# Side-chain swaps in a minibinder against a PaaI family thioesterase

The target was a bacterial thioesterase of the PaaI family.

Target sequence: MSTKPIRLPSGHPEIFDTMKIEILRMENGESELSMPFLEEYTQHYGMLHGGAIFTLADAACGVAVASVAKEGKKFLTSGMNINYLEPIREGITICRAKVLRQGRIMPVESEVWNSGVCAAKASAIYTLVD

The starting binder was a helical miniprotein of 63 residues: DELSWRAFRRAVDAANRNDEEELERLAAEFEEKFGGSDDPYVRRMAAQIERWVEYLREARRRS

Here is the predicted structure of the unmutated complex.
Amino acid sequence: MSTKPIRLPSGHPEIFDTMKIEILRMENGESELSMPFLEEYTQHYGMLHGGAIFTLADAACGVAVASVAKEGKKFLTSGMNINYLEPIREGITICRAKVLRQGRIMPVESEVWNSGVCAAKASAIYTLVD
Amino acid sequence: DELSWRAFRRAVDAANRNDEEELERLAAEFEEKFGGSDDPYVRRMAAQIERWVEYLREARRRS
Repeated sequence: MSTKPIRLPSGHPEIFDTMKIEILRMENGESELSMPFLEEYTQHYGMLHGGAIFTLADAACGVAVASVAKEGKKFLTSGMNINYLEPIREGITICRAKVLRQGRIMPVESEVWNSGVCAAKASAIYTLVD
Repeated sequence: DELSWRAFRRAVDAANRNDEEELERLAAEFEEKFGGSDDPYVRRMAAQIERWVEYLREARRRS
């Protein structure tokens, strides 16, 4: 097990660098990621665009799946629903995800936390494609 | 190890609340207690805390 920066087995996605996403933990079907507030992705009066929040939530779910995927197996998002609960206007965002059941189809849930409140909740389905 | 992980969790919570003052204190504590560690995992946590401190400082300067 590497004690260096946490990286995905299939390589580090460029979007993580673009959005400054850091993996804080990935193990046992769970993940925790951080993302700073990105002024480049604001849309309405300084609020982080829902698409950026969606991207973080999907990234967290994918990392959680990767933590339990067998070597050589690829999973892709078959679908994801997100509910935006509070705006994100500043600060460091933390997203936590958990695989609910392992198999060829993995349901995953995640929560996006900013400024001490849950700003979004997502549910995703990851499906084996190889 | 467990002590450094617990300290890191406190920093995560402070960062998530945008509590710059507490995070700066936690960063100093982390360096005092674990700054001599050669454990890559501990060093990664320290680096992450420092990046969060820097982010919050910069955000404050722009406000």

The site lay across several target strands and their adjoining loops. It combined the hydrophobic L24, P36, I92 and I94 with the charged E22, R25, E32 and E39. On binder helix 1, F8, V12 and A15 rested against target L24, I94 and I92, respectively, while binder N16 and N18 hydrogen-bonded to the target backbone. Helix 3 supplied packing through R44, Q48, W52 and Y55, and salt bridges through R51 and R62.

All structures and outcomes were computed rather than measured, with a model's score for the interface standing in for binding. Each variant was made from the best design so far and compared with it, and every swap refers to a binder position.

## A15G

A15G ranked far worse than the starting design and was dropped. The alanine methyl on helix 1 had rested against target I92, and without it the binder could not be placed with confidence. Glycine removes that hydrophobic contact and also tends to destabilize helices, so either effect may have contributed.

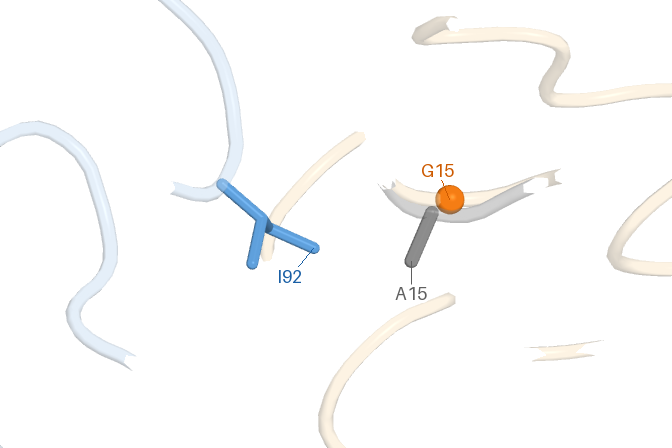
A15G laid onto the earlier pose beside target I92, with the old side chain in gray, the new residue in orange and the target in blue. Dashes in these pictures mark polar contacts in a single prediction; only those that persist from model to model count as bonds in the text.

## R44I

R44I was inferior by the score and was not kept. The arginine on helix 3 had lain against target P5, whereas the isoleucine variant had no reliable docking position. A short, branched side chain may have lacked the reach or polarity suited to this edge of the site.

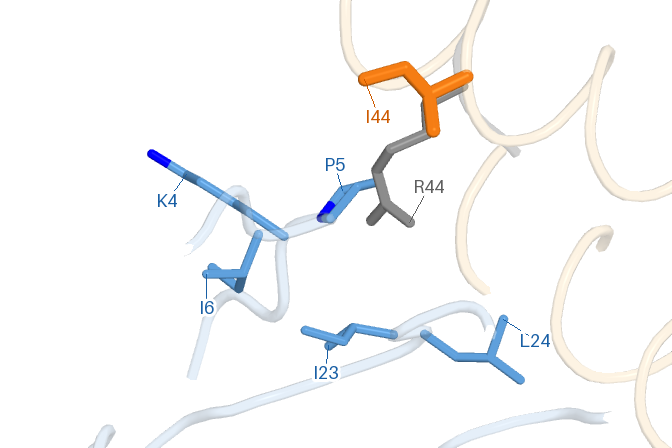
R44I with target K4, P5, I6, I23 and L24.

## V12I

V12I ranked better and became the best design so far. Valine on helix 1 had touched target I94 alone, while isoleucine reached both I94 and L24. The extra carbon probably filled the space between these hydrophobic residues more completely. The gain came despite losses on helix 3, where Q48 left target E22 and the salt bridges from R51 to target E22 and from R62 to target E39 disappeared.

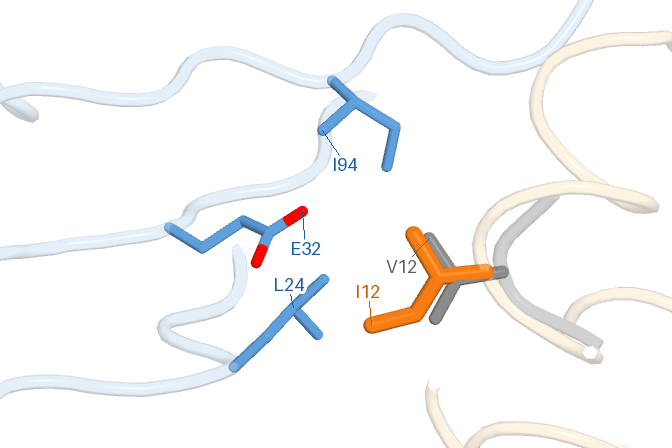
V12I with target L24, E32 and I94.

## Q48I

Q48I was superior by the score and was carried forward with V12I. Both glutamine and isoleucine at this helix 3 position contacted target L24, but the nonpolar isoleucine was plausibly the better partner for a leucine. Elsewhere, binder A15 gained contact with target I92, and binder Y41 with target I6. Binder R44 gave up target P5 and hydrogen-bonded to the backbone of target I23.

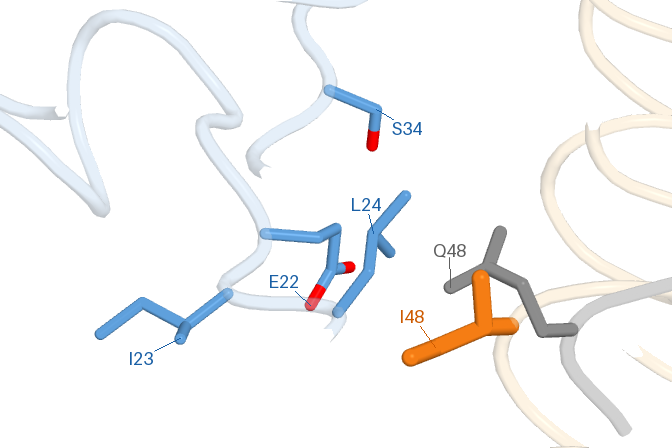
Q48I with target E22, I23, L24 and S34.

## Y55H/A59E/S63R

The combination Y55H/A59E/S63R ranked far worse and was discarded. Binder Y55 had covered target P36 and I92, while A59 and the terminal S63 had no persistent target contact. The variant's placement was uncertain, and the loss could not be assigned to any one swap.

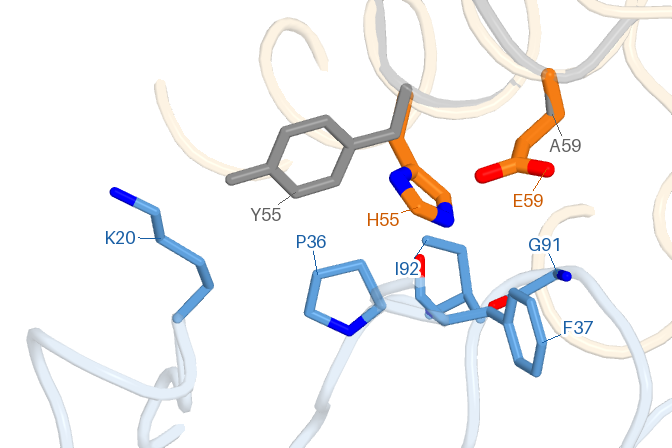
Y55H and A59E laid onto the earlier pose, with target K20, P36, F37, G91 and I92.

## Y55H

On its own, Y55H ranked worse, so the best design so far kept its tyrosine. Histidine retained the contacts with target P36 and I92, added F37 and G91, and hydrogen-bonded to the F37 backbone. However, binder W52 lost its hydrogen bond to target S34, which may have outweighed those additions. The decline was smaller than with all three swaps, suggesting that A59E, S63R or both had added to that loss.

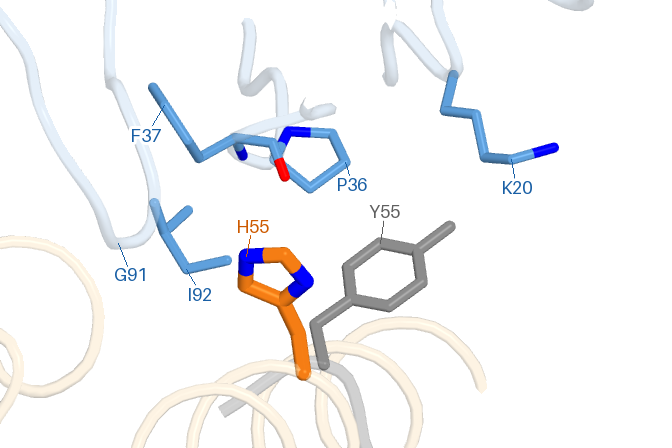
Y55H with target K20, P36, F37, G91 and I92.

## A59Q

A59Q was far inferior by the score and was set aside. The alanine had made no lasting contact with the target, yet glutamine left the binder without a dependable pose. The contacts did not explain this, although a longer side chain might have crowded the nearby target loops.

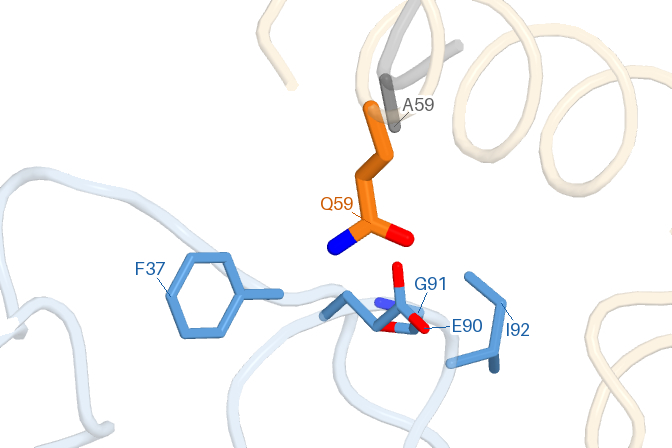
A59Q laid onto the earlier pose, with target F37, E90, G91 and I92.

## Y55H/A59E/R62K

Y55H/A59E/R62K ranked far worse and was not retained. Beforehand, binder Y55 had contacted target P36 and I92, and binder R62 was again salt-bridged to target E39. No trustworthy arrangement of the complex emerged after the swaps. Every variant that enlarged A59 had now fallen sharply, which pointed to a preference for a small residue there, although A59E itself was not isolated.

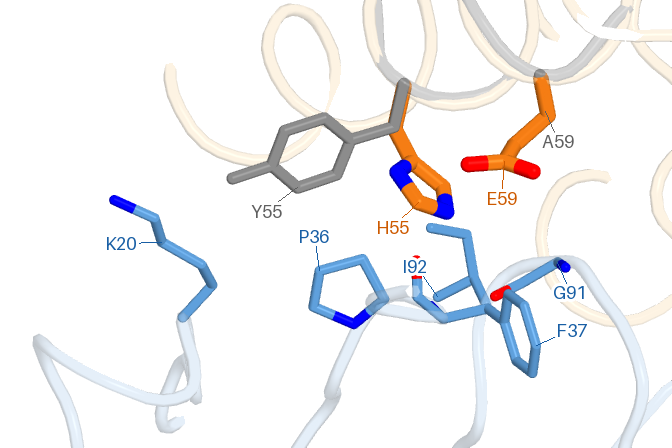
Y55H and A59E from this variant overlaid on the earlier pose, near target P36, F37, G91 and I92.

## Y41E/Y55H/R62K

Y41E/Y55H/R62K was superior by the score, and all three swaps joined V12I and Q48I in the best design so far. Binder Y41 had lain across target P5, I6 and R7, whereas glutamate only grazed I6. Binder H55 kept target P36 and I92 and engaged F37 through both packing and a backbone hydrogen bond. Binder K62 lost the arginine's salt bridge and made only glancing contact with target E39.

Because Y55H alone had ranked worse, the gain probably depended on one or both of the accompanying swaps. In this setting, the hydrogen bond from binder W52 to target S34 was present alongside the histidine.

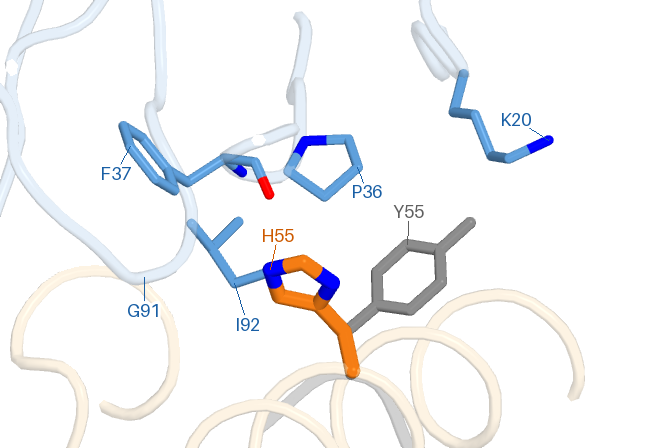
The Y55H swap of this variant, with target K20, P36, F37, G91 and I92.

## E32R

E32R left the ranking essentially unchanged and was not adopted. Binder position 32 lay on helix 2, where neither side chain held a contact with the target. Its distance from the interface probably explained why even a charge reversal was tolerated.

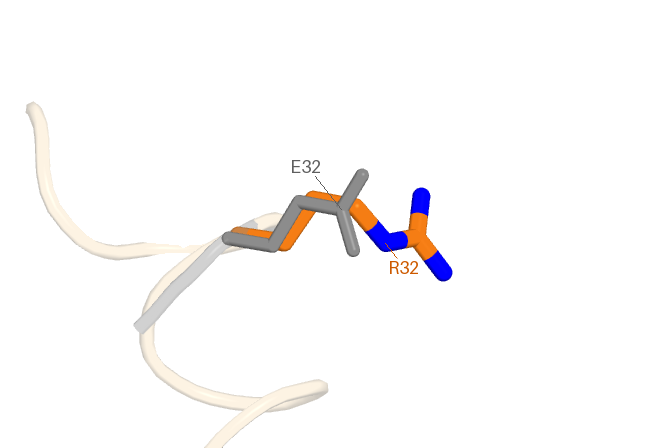
E32R on the binder, with no target residue close enough to be drawn.

## R44Y

R44Y ranked far worse, and arginine was retained. Arginine had contacted target I6 and hydrogen-bonded to the I23 backbone. Tyrosine kept a bond to that backbone, added one to target E22, and moved from I6 onto K4 and P5. Binder K62 also gained a salt bridge to target E39.

The added contacts therefore gave no guide to the outcome. Together with R44I, the result suggested that this position favored a long, flexible, positively charged side chain.

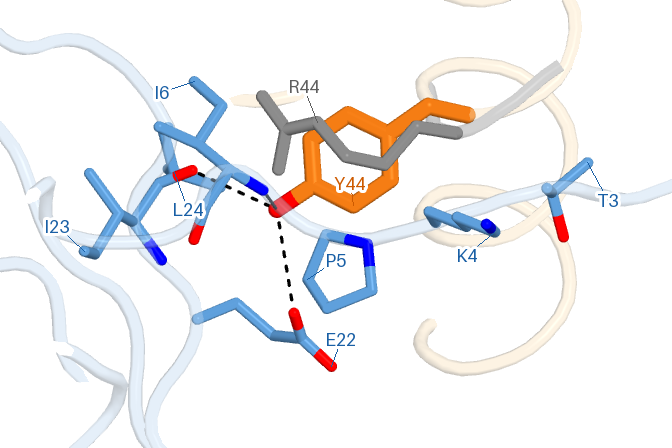
R44Y with target K4, P5, I6, E22 and I23.

## S63R

S63R was comparable by the score and was not carried forward. Neither serine nor arginine at the binder's C terminus engaged the target consistently. This made S63R a less likely cause than A59E of the steep decline seen with Y55H/A59E/S63R, although the background had since changed.

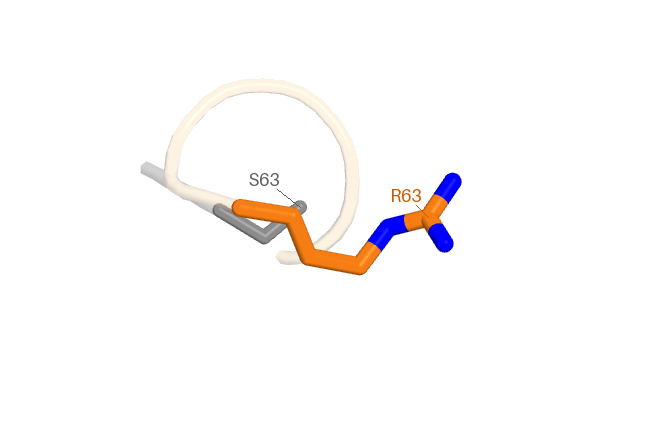
S63R, with no target residue near enough to be shown.

## E41Y

The reversal E41Y was far inferior by the score, so glutamate stayed. E41 had only brushed target I6, yet restoring tyrosine left the binder's position unresolved. This single swap showed that glutamate mattered in the presence of H55 and K62, even though earlier designs had accommodated tyrosine. Attraction to the basic K4 and R7 of the target was one possible reason, but no such salt bridge was seen.

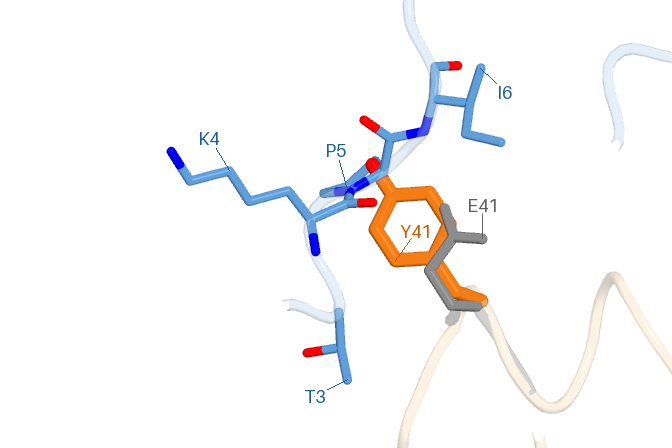
E41Y laid onto the earlier pose, with target T3, K4, P5 and I6.

## D1N

D1N ranked about level with the best design so far and was left out. Aspartate at the binder's N terminus had no regular target partner, and asparagine made only marginal contact with target T3. The charge of this side chain appeared to matter little.

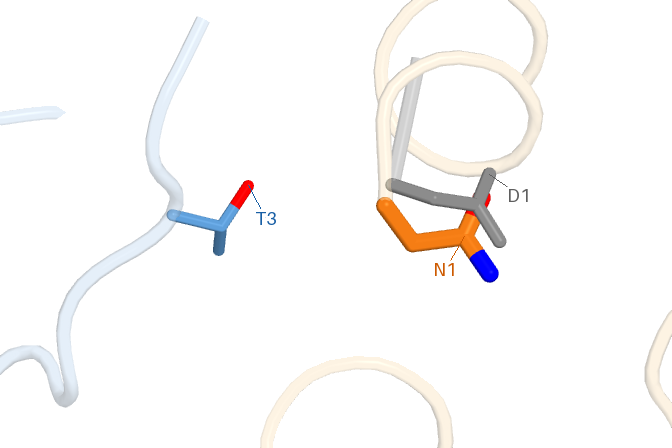
D1N with target T3.

## E41L

E41L ranked far worse and was rejected. Leucine lost the light contact with target I6, and the binder shifted on the target. Binder R44 also left target I6, and binder N16 lost its hydrogen bond to the backbone of target I92. Since both leucine and tyrosine fell well short of glutamate, an acidic or strongly polar residue here probably helped maintain the overall pose.

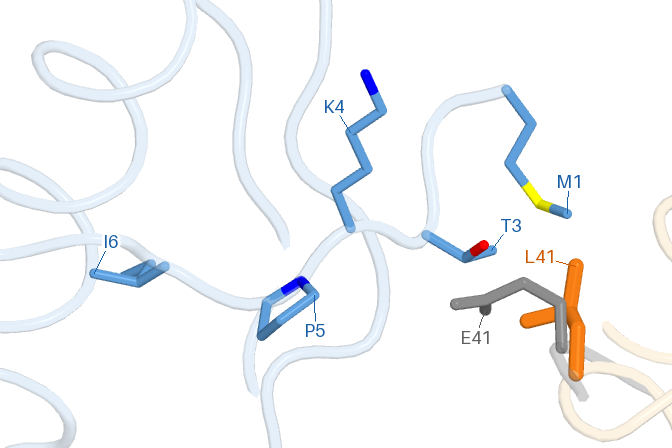
E41L with target M1, T3, K4, P5 and I6.

## L56A

By the score, L56A was far inferior, and leucine was kept. This helix 3 residue had rested against target G91, which alanine no longer reached. The disruption extended across the interface: binder I12 lost target I94, and binder N16 and N18 lost their hydrogen bonds to the backbone of target I92. Leucine's bulk may have braced the binder so that these residues stayed aligned with the target strand.

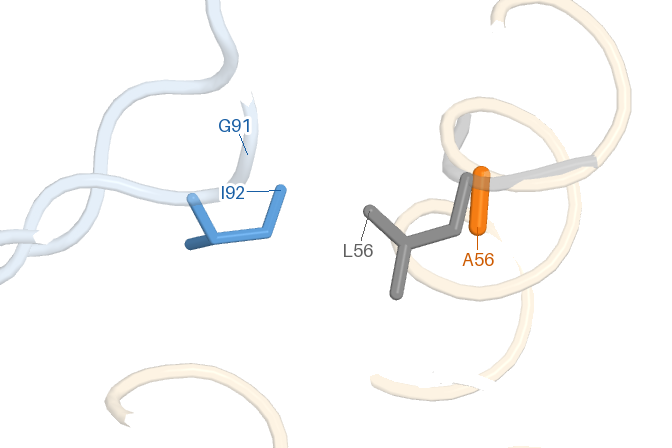
L56A with target G91 and I92.

## I12V

The reversal I12V ranked about the same, and isoleucine remained in place. Isoleucine had spanned target L24 and I94, while valine contacted only L24. The earlier advantage of V12I thus appeared to depend on the background, perhaps because the later helix 3 swaps made the extra contact less important.

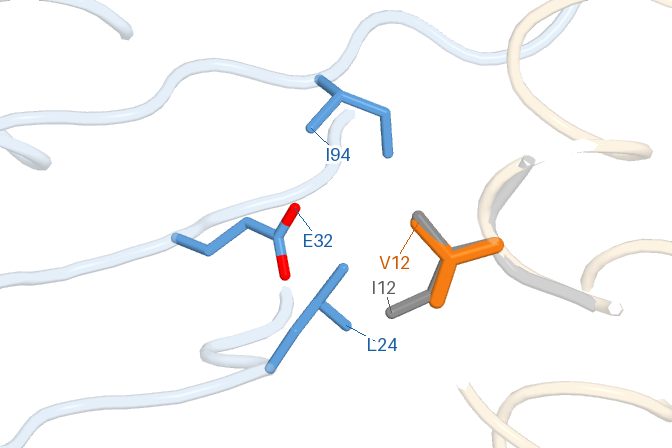
I12V with target L24, E32 and I94.

## Final design and target preferences

The best design overall carried V12I/Y41E/Q48I/Y55H/R62K. It ranked far better than the starting design, and its interface was predicted with confidence.

Final sequence: DELSWRAFRRAIDAANRNDEEELERLAAEFEEKFGGSDDPEVRRMAAIIERWVEHLREARRKS

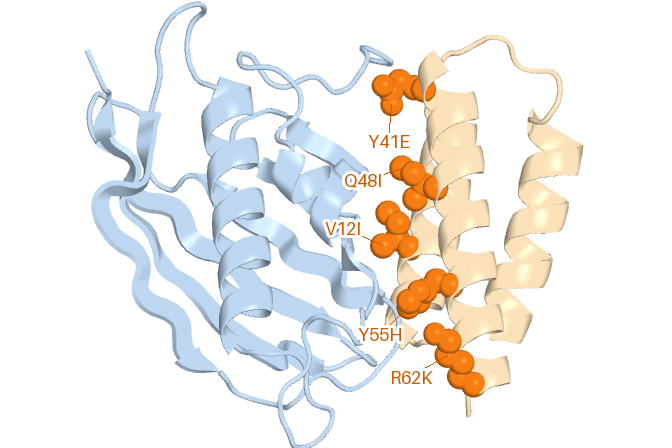
The whole final complex, with the target in pale blue, the binder in pale orange and the side chains that differ from the start as orange spheres.

The predictions favored hydrophobic coverage of target L24, I92 and I94, supplied by binder F8, I12, A15, I48 and W52. Isoleucine was preferred to glutamine at position 48, while position 12 ultimately accepted either isoleucine or valine. Leucine was favored over alanine at position 56, against target G91.

Around this patch, binder N16, N18, R44 and H55 hydrogen-bonded to the target backbone, and W52 to target S34. Binder R9 and R51 formed salt bridges with target E32 and E22, respectively, although neither arginine was varied. The predictions preferred arginine at binder position 44 and glutamate at 41, and H55 ranked better only together with E41 and K62.

They disfavored glycine at binder position 15, isoleucine or tyrosine at 44, larger polar residues at 59, and leucine or tyrosine at 41 in the final background. Binder positions 1, 32 and 63 tolerated the swaps tested. Sparse contact did not guarantee such tolerance, however, since positions 41 and 59 made little or no contact with the target and still strongly affected predicted binding.